Antibody replacements at a polar site on a bacterial acyltransferase

How does an antibody grip a surface made mostly of polar side chains and loop backbone? This site on a bacterial acyltransferase offers amides, hydroxyls and an aspartate, with a few tyrosines and valines among them. Any hydrogen bond a binder makes here must compete with water.

Target sequence: MAIYGIGAYYQTDVSQDFINNNLVGTGWSINDAPEIHAYIRTLKVGDIVYIKSYSPSSPDIIVKGIGIIRDHIIISNSYVTCGRNVIWKNTEEIRVQKPSEKNNVRANTLYEEFHPDVQKFILNNI

Starting antibody Fv: VH: QVQLQESGPGLVKPSETLSLTCTVSGFSVSDYHLHWVRQAPGKGLEWLGVINNSGRTDYNTPFTSRLTISVDTSKNQFSLKLSSVTAADTAVYYCARSMTSILDHWGQGTLVTVSS VL: EIVLTQSPDFQSVTPKEKVTITCRASQSINKNLHWYQQKPDQSPKLLIKHLSWLESGIPSRFSGSGSGTDFTLTINSLEAEDAATYYCQQTRSDLNTFGQGTKLEIK

Co-folded model of the target and the binder:
Amino acid sequence: MAIYGIGAYYQTDVSQDFINNNLVGTGWSINDAPEIHAYIRTLKVGDIVYIKSYSPSSPDIIVKGIGIIRDHIIISNSYVTCGRNVIWKNTEEIRVQKPSEKNNVRANTLYEEFHPDVQKFILNNI
Amino acid sequence: QVQLQESGPGLVKPSETLSLTCTVSGFSVSDYHLHWVRQAPGKGLEWLGVINNSGRTDYNTPFTSRLTISVDTSKNQFSLKLSSVTAADTAVYYCARSMTSILDHWGQGTLVTVSS
Amino acid sequence: EIVLTQSPDFQSVTPKEKVTITCRASQSINKNLHWYQQKPDQSPKLLIKHLSWLESGIPSRFSGSGSGTDFTLTINSLEAEDAATYYCQQTRSDLNTFGQGTKLEIK
Repeated sequence: MAIYGIGAYYQTDVSQDFINNNLVGTGWSINDAPEIHAYIRTLKVGDIVYIKSYSPSSPDIIVKGIGIIRDHIIISNSYVTCGRNVIWKNTEEIRVQKPSEKNNVRANTLYEEFHPDVQKFILNNI
Repeated sequence: QVQLQESGPGLVKPSETLSLTCTVSGFSVSDYHLHWVRQAPGKGLEWLGVINNSGRTDYNTPFTSRLTISVDTSKNQFSLKLSSVTAADTAVYYCARSMTSILDHWGQGTLVTVSS
Repeated sequence: EIVLTQSPDFQSVTPKEKVTITCRASQSINKNLHWYQQKPDQSPKLLIKHLSWLESGIPSRFSGSGSGTDFTLTINSLEAEDAATYYCQQTRSDLNTFGQGTKLEIK
């Protein structure tokens, strides 16, 4: 079981679409972002995913939802070019202070969460 | 400012192909999902279909055999072709955009009349 | 296929009164219900998204509520400019559908 952060901004904030349709994924075509498509396919049933938002001027990571990868199905529909079904456990918008040593390379990318303080926060709020 | 504008012939003969173009400004057709919706005189809105930002199309069930939606990224345009038209296809045709499925901007609409 | 049924089809309304319009989905659509306003001789305009989120620039007299299959658009103090046809839309499926519309006219 691993924890992943995923962005939900594609020209606009689409996090409510993810929450209301029980999914996460990317809006990028496979030609534009083949690495994100490959990464989404590797997520395992039972992995934890959280919707994150980040701004360089903010001391916080904004968490817009916390859920669990439901199944092995790769979805493609009007919401995502490549995605996964999710069971949402907490859809309240909450904030965690970003640890000073955490390196969020891309705010709108998918990443595995390795920082123990963020892992603990996500697990405590699921 | 975001704008969409429909253009094409206002009169089409029965059995021919209805062809419309939507020209957009203020955004790129490659970044959004692009929809066609029509409204027969005095009637409600009827969703025809969409082409998404990767070229995938979804067409409303009655139109699957007659409808083609395509995009021309170099002209920042997308188009509709509806084959084998009848008087029942007389309507105001709207183009619209979405990031997912919510139609946040619409064109002004263009009336197409199918008549001999 | 998800069918949206609006009620009433037509309503004659008086300014300053509270007006409600309903939309019923043939199966649960969660909060994937959106409302559009179409004034005479104009294109439709997005009014409310995700059940209850007002689009930017929409007056606060408009509100949306409901759950699952039963949805309501409310205008809490009707103004003359609100005379229009209102449509609900579901986006739960890839094949979008609209309700048949509810026309409001001023008495």

Structures and outcomes alike are computed rather than measured, with each effect drawn from a comparison of predicted interfaces. Numbering is sequential along each chain. Every trial is compared with the parent, the best design up to that point.

Trial 1. What does heavy-chain D31→E do in CDR-H1? Result: The replacement is predicted to be tolerated, with no real change, and the parent stays. The aspartate rests against target Q11, whereas the longer glutamate only grazes it. Light-chain H50 gains a hydrogen bond to target D17, without a net benefit.

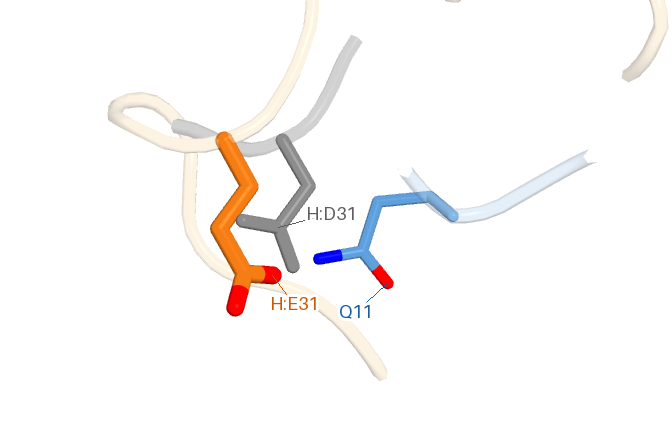
Heavy-chain D31→E beside target Q11, with the old side chain gray, the new one orange and target residues blue. Dashes in these pictures mark polar contacts in a single prediction; the text goes by what most predictions agree on, which may be fewer bonds.

Trial 2. How do heavy-chain D31→S in CDR-H1 and N52→Y in CDR-H2 fare together? Result: The calculation favors the pair, and both enter the parent. Serine only brushes target Q11, but tyrosine lies against target S78, where asparagine had no steady contact. Light-chain H50 gains a hydrogen bond to target D17, while heavy-chain R56 and S101 lose theirs to target S76 and S78, respectively. The ring's added packing may outweigh those losses, though neither replacement can be credited alone.

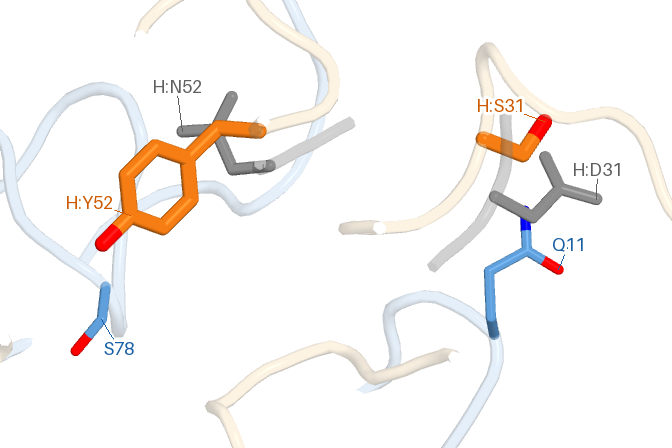
Heavy-chain D31→S and N52→Y with target Q11 and S78.

Trial 3. What follows from heavy-chain T100→F in CDR-H3 with light-chain D94→N in CDR-L3? Result: The combination is predicted to be severely damaging and is dropped. In the parent, the threonine nestles against target V14, D17 and Y79 and hydrogen-bonds to D17, while light-chain D94 bonds to the backbone and side chain of target S78. The variant cannot be placed reliably, so added bulk, lost charge or both could be responsible.

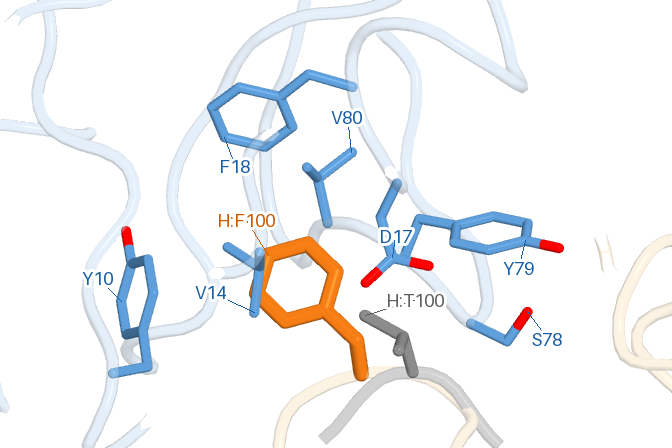
Heavy-chain T100→F among target residues including V14, D17, F18 and Y79.

Trial 4. What is the effect of light-chain W53→E in CDR-L2? Result: This variant is expected to be a stronger binder and becomes the parent. Tryptophan leans on target Q16, whereas glutamate has no lasting target contact. Elsewhere, heavy-chain R56 gains a hydrogen bond to the backbone of target N77. A readily hydrated side chain may suit this polar edge better than a large ring, but the local contacts do not explain the gain.

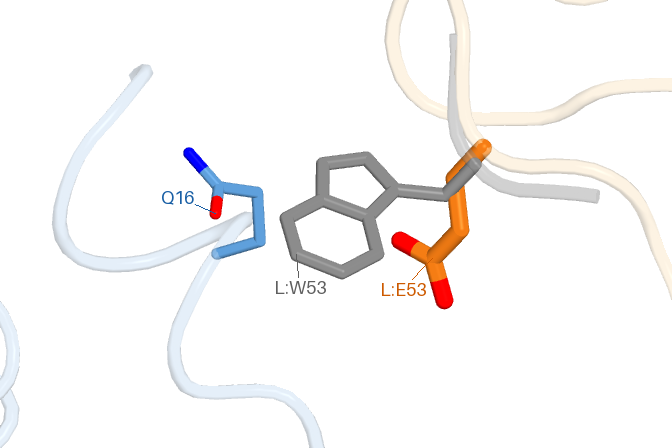
Light-chain W53→E beside target Q16.

Trial 5. What happens with light-chain K31→T in CDR-L1 and R92→L in CDR-L3? Result: The calculation strongly disfavors the pair, and the parent stands. The lysine lightly touches target N20, and the arginine skims target N21 and Y79. With both positive charges removed, no dependable binding arrangement emerges. Such faint contacts do not account for so large a loss.

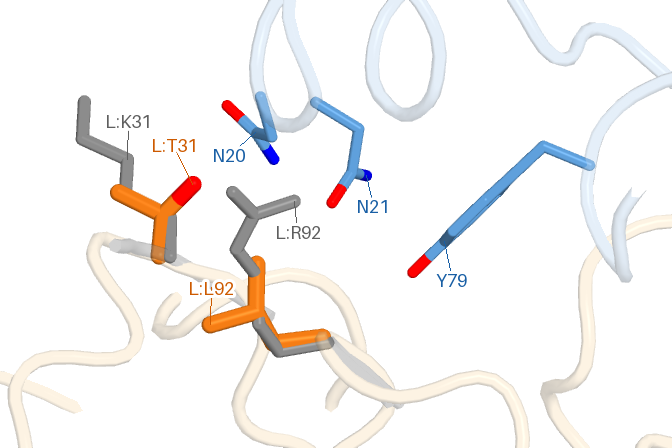
Light-chain K31→T and R92→L, laid onto the parent's pose, with target N20, N21 and Y79.

Trial 6. How does heavy-chain T100→Q fare in CDR-H3? Result: A much weaker binder is expected, so threonine stays. Glutamine still meets target V14, D17 and Y79, but trades the hydrogen bond to D17 for one to the Y79 backbone. Heavy-chain H33 and S101 gain bonds to target S78, and heavy-chain R56 loses its bond to target N77. The site seems to prefer a compact side chain whose hydroxyl reaches the target's carboxylate.

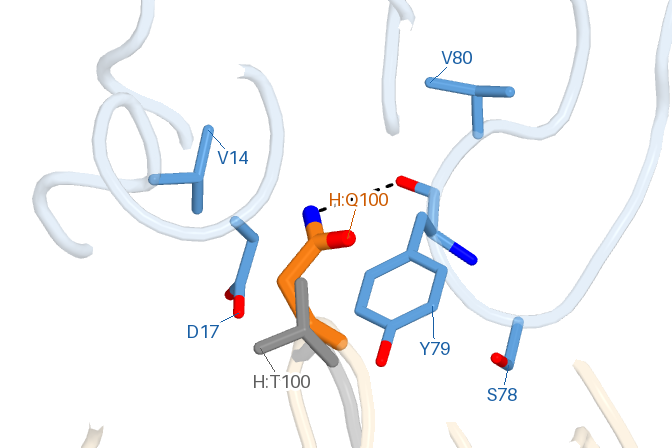
Heavy-chain T100→Q with target V14, D17, S78, Y79 and V80.

Trial 7. What does light-chain K31→T do alone? Result: It is predicted to be highly damaging and is not kept. The lysine's contact with target N20 is marginal, yet this replacement suffices to leave the antibody's placement uncertain. Lysine may contribute through its charge or by supporting the shape of CDR-L1. The separate effect of light-chain R92→L remains unknown.

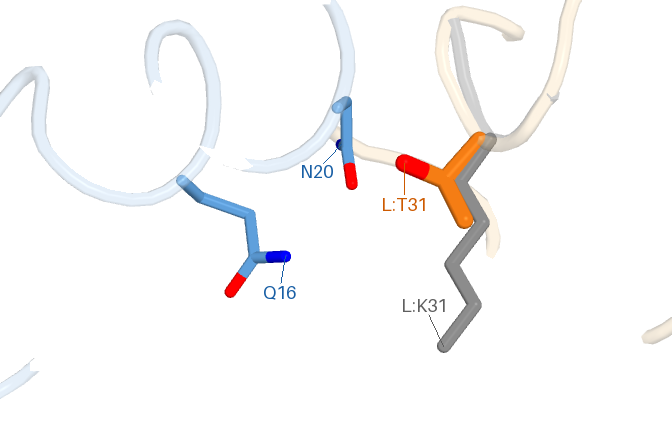
Light-chain K31→T, laid onto the parent's pose, with target Q16 and N20.

Trial 8. What comes of heavy-chain S31→T and Y32→K in CDR-H1? Result: The pair is heavily disfavored by the calculation and is set aside. In this parent both residues sit against target Q11; afterward, threonine hardly reaches it and lysine hydrogen-bonds to it. Contacts appear at target N20, S78 and Y79, but heavy-chain M99 loses its packing against target Y10, as does light-chain H50 against target D17. A flexible lysine may be a poor substitute for an aromatic face, although the two effects are not separated.

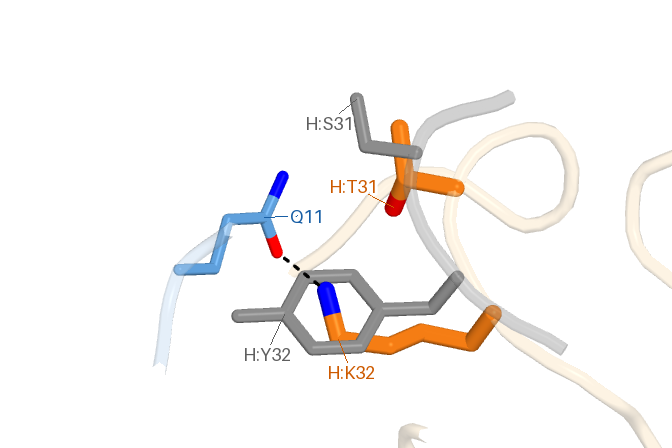
Heavy-chain S31→T and Y32→K beside target Q11.

Trial 9. What is the effect of heavy-chain S54→D in CDR-H2? Result: The replacement is predicted to be advantageous and joins the parent. Serine has no steady partner, while aspartate settles against target S29 and T81. The benefit plausibly comes from extending the interface onto small hydroxyl-bearing residues, which are suitable neighbors for a carboxylate, though no new hydrogen bond appears.

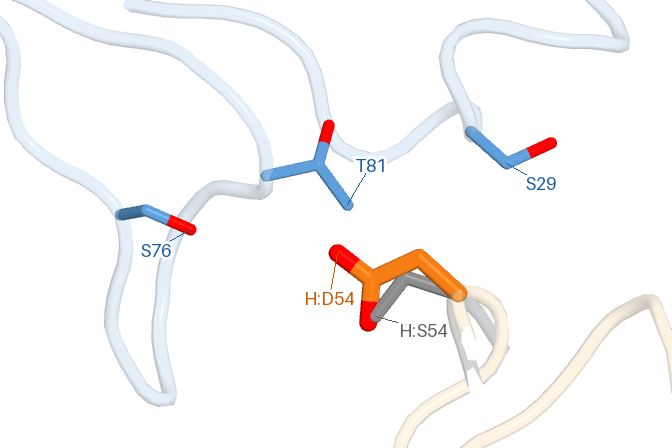
Heavy-chain S54→D with target S29, S76 and T81.

Trial 10. How does light-chain N30→G fare in CDR-L1? Result: This variant is expected to be a far weaker binder, and the parent is retained. Asparagine lies against target N20 and hydrogen-bonds to its backbone. With glycine, the complex has no trustworthy predicted arrangement. Removing the amide rules out that side-chain bond and may also loosen the loop.

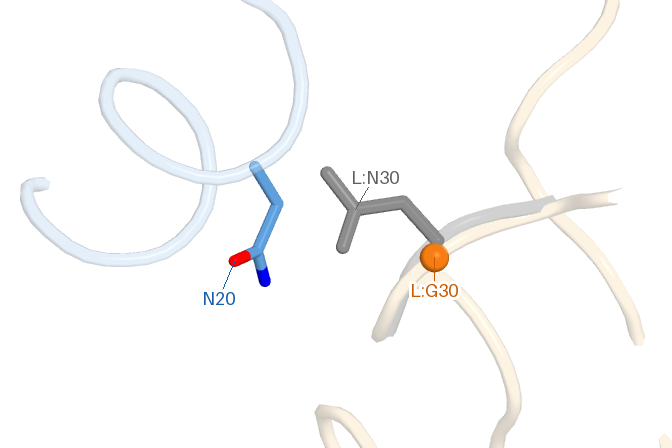
Light-chain N30→G, laid onto the parent's pose, beside target N20.

Trial 11. What does heavy-chain I102→D do in CDR-H3? Result: The calculation disfavors it by a wide margin, so isoleucine remains. Isoleucine just reaches target D17, while aspartate makes no consistent contact. Heavy-chain H33 and S101 gain contacts at target S78 and Y79, respectively, but light-chain D94 loses its packing against target N77 and its hydrogen bonds to S78. Repulsion between the new carboxylate and target D17 may shift the interface.

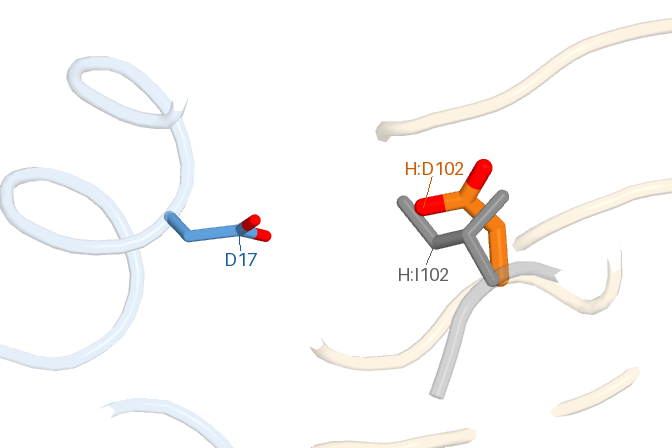
Heavy-chain I102→D near target D17.

Trial 12. What happens with heavy-chain S101→R in CDR-H3? Result: Severe damage is predicted, and the parent is unchanged. Serine makes only glancing contact with target S78, and the arginine variant cannot be positioned with confidence. There may be too little room here for a long, charged side chain.

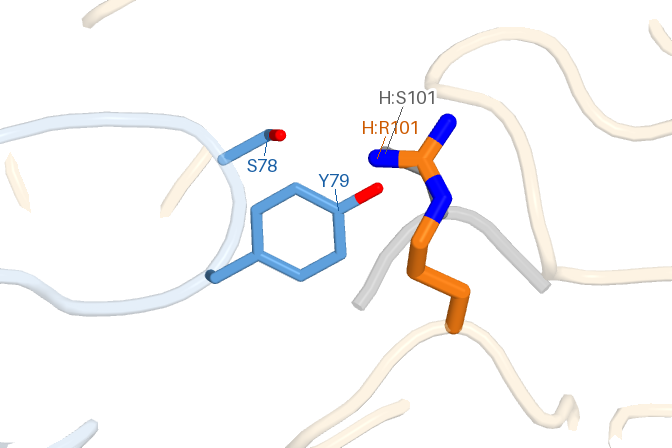
Heavy-chain S101→R with target S78 and Y79.

Trial 13. How does heavy-chain T100→Q fare now that the parent carries heavy-chain D54? Result: Again it is strongly disfavored by the calculation and is dropped. Glutamine keeps the packing against target V14, D17 and Y79, but bonds to the Y79 backbone instead of D17. Heavy-chain S101 gains a hydrogen bond to target S78, while light-chain D94 loses its packing there. The repeat suggests a local preference that holds in both backgrounds.

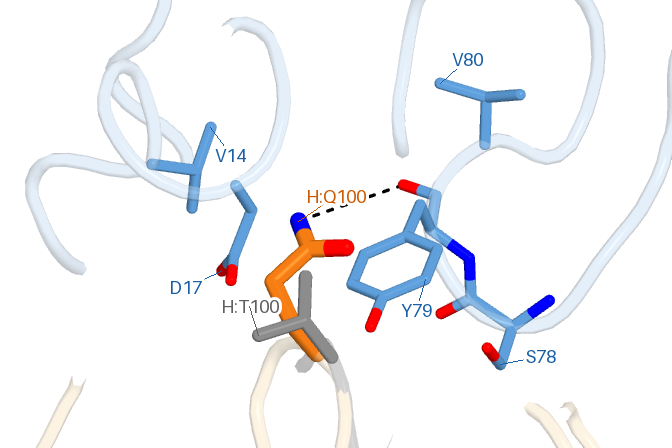
Heavy-chain T100→Q among target V14, D17, S78, Y79 and V80.

Trial 14. What does heavy-chain T100→F do alone? Result: It is expected to give a much weaker binder and is not carried forward. Phenylalanine retains contact with target V14, D17 and Y79 and also reaches F18, but cannot make threonine's hydrogen bond to D17. As with glutamine, greater bulk and the missing bond are the likely costs.

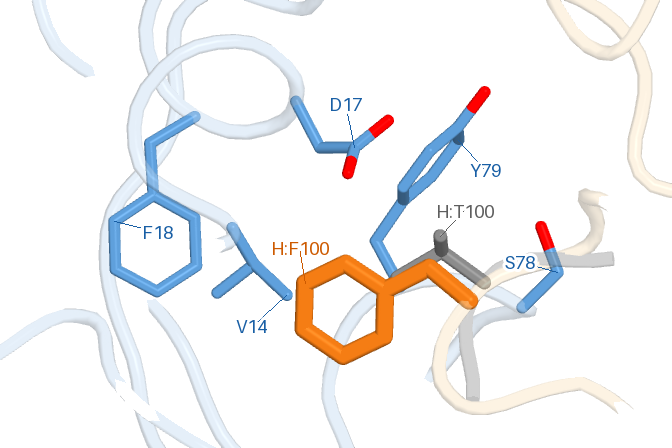
Heavy-chain T100→F with target V14, D17, F18, S78 and Y79.

The best design overall carries heavy-chain D31→S, N52→Y and S54→D with light-chain W53→E. The calculation favors it greatly over the start, and its interface is predicted with confidence.

Final antibody Fv: VH: QVQLQESGPGLVKPSETLSLTCTVSGFSVSSYHLHWVRQAPGKGLEWLGVIYNDGRTDYNTPFTSRLTISVDTSKNQFSLKLSSVTAADTAVYYCARSMTSILDHWGQGTLVTVSS VL: EIVLTQSPDFQSVTPKEKVTITCRASQSINKNLHWYQQKPDQSPKLLIKHLSELESGIPSRFSGSGSGTDFTLTINSLEAEDAATYYCQQTRSDLNTFGQGTKLEIK

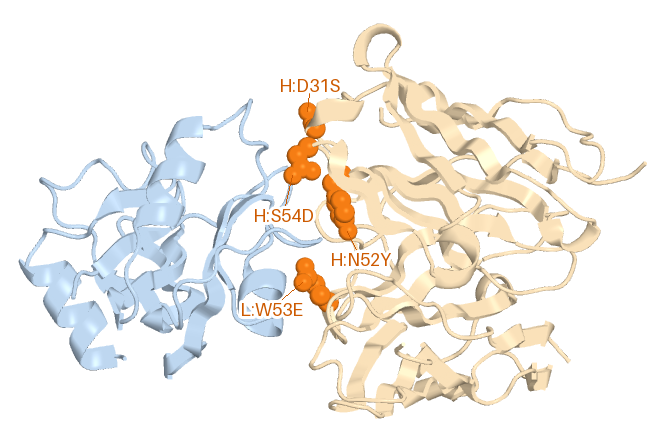
The whole final complex, with the target pale blue, the binder pale orange and side chains that differ from the start as orange spheres.

What does this target want from a binder? The predictions favor a compact hydrogen-bonding residue at heavy-chain 100, where threonine meets target V14, D17 and Y79. Around it, broad side chains supply packing: heavy-chain M99 against target Y10, Q11 and T12, heavy-chain Y32 against target Q11, and heavy-chain Y52 against target S78.

Polar groups carry much of the remaining modelled interface. Heavy-chain N53 bonds to target G27, heavy-chain R56 to target S76 and N77, and heavy-chain D54 rests against target S29 and T81. Light-chain N30, N32, H50, T91 and D94 hydrogen-bond to target N20, N21, D17, Y79 and S78, respectively. Despite little direct contact, glutamate is preferred to tryptophan at light-chain 53, and lysine to threonine at light-chain 31.

The predictions argue against larger side chains at heavy-chain 100 and 101, an acid at heavy-chain 102, and removal of the amide at light-chain 30.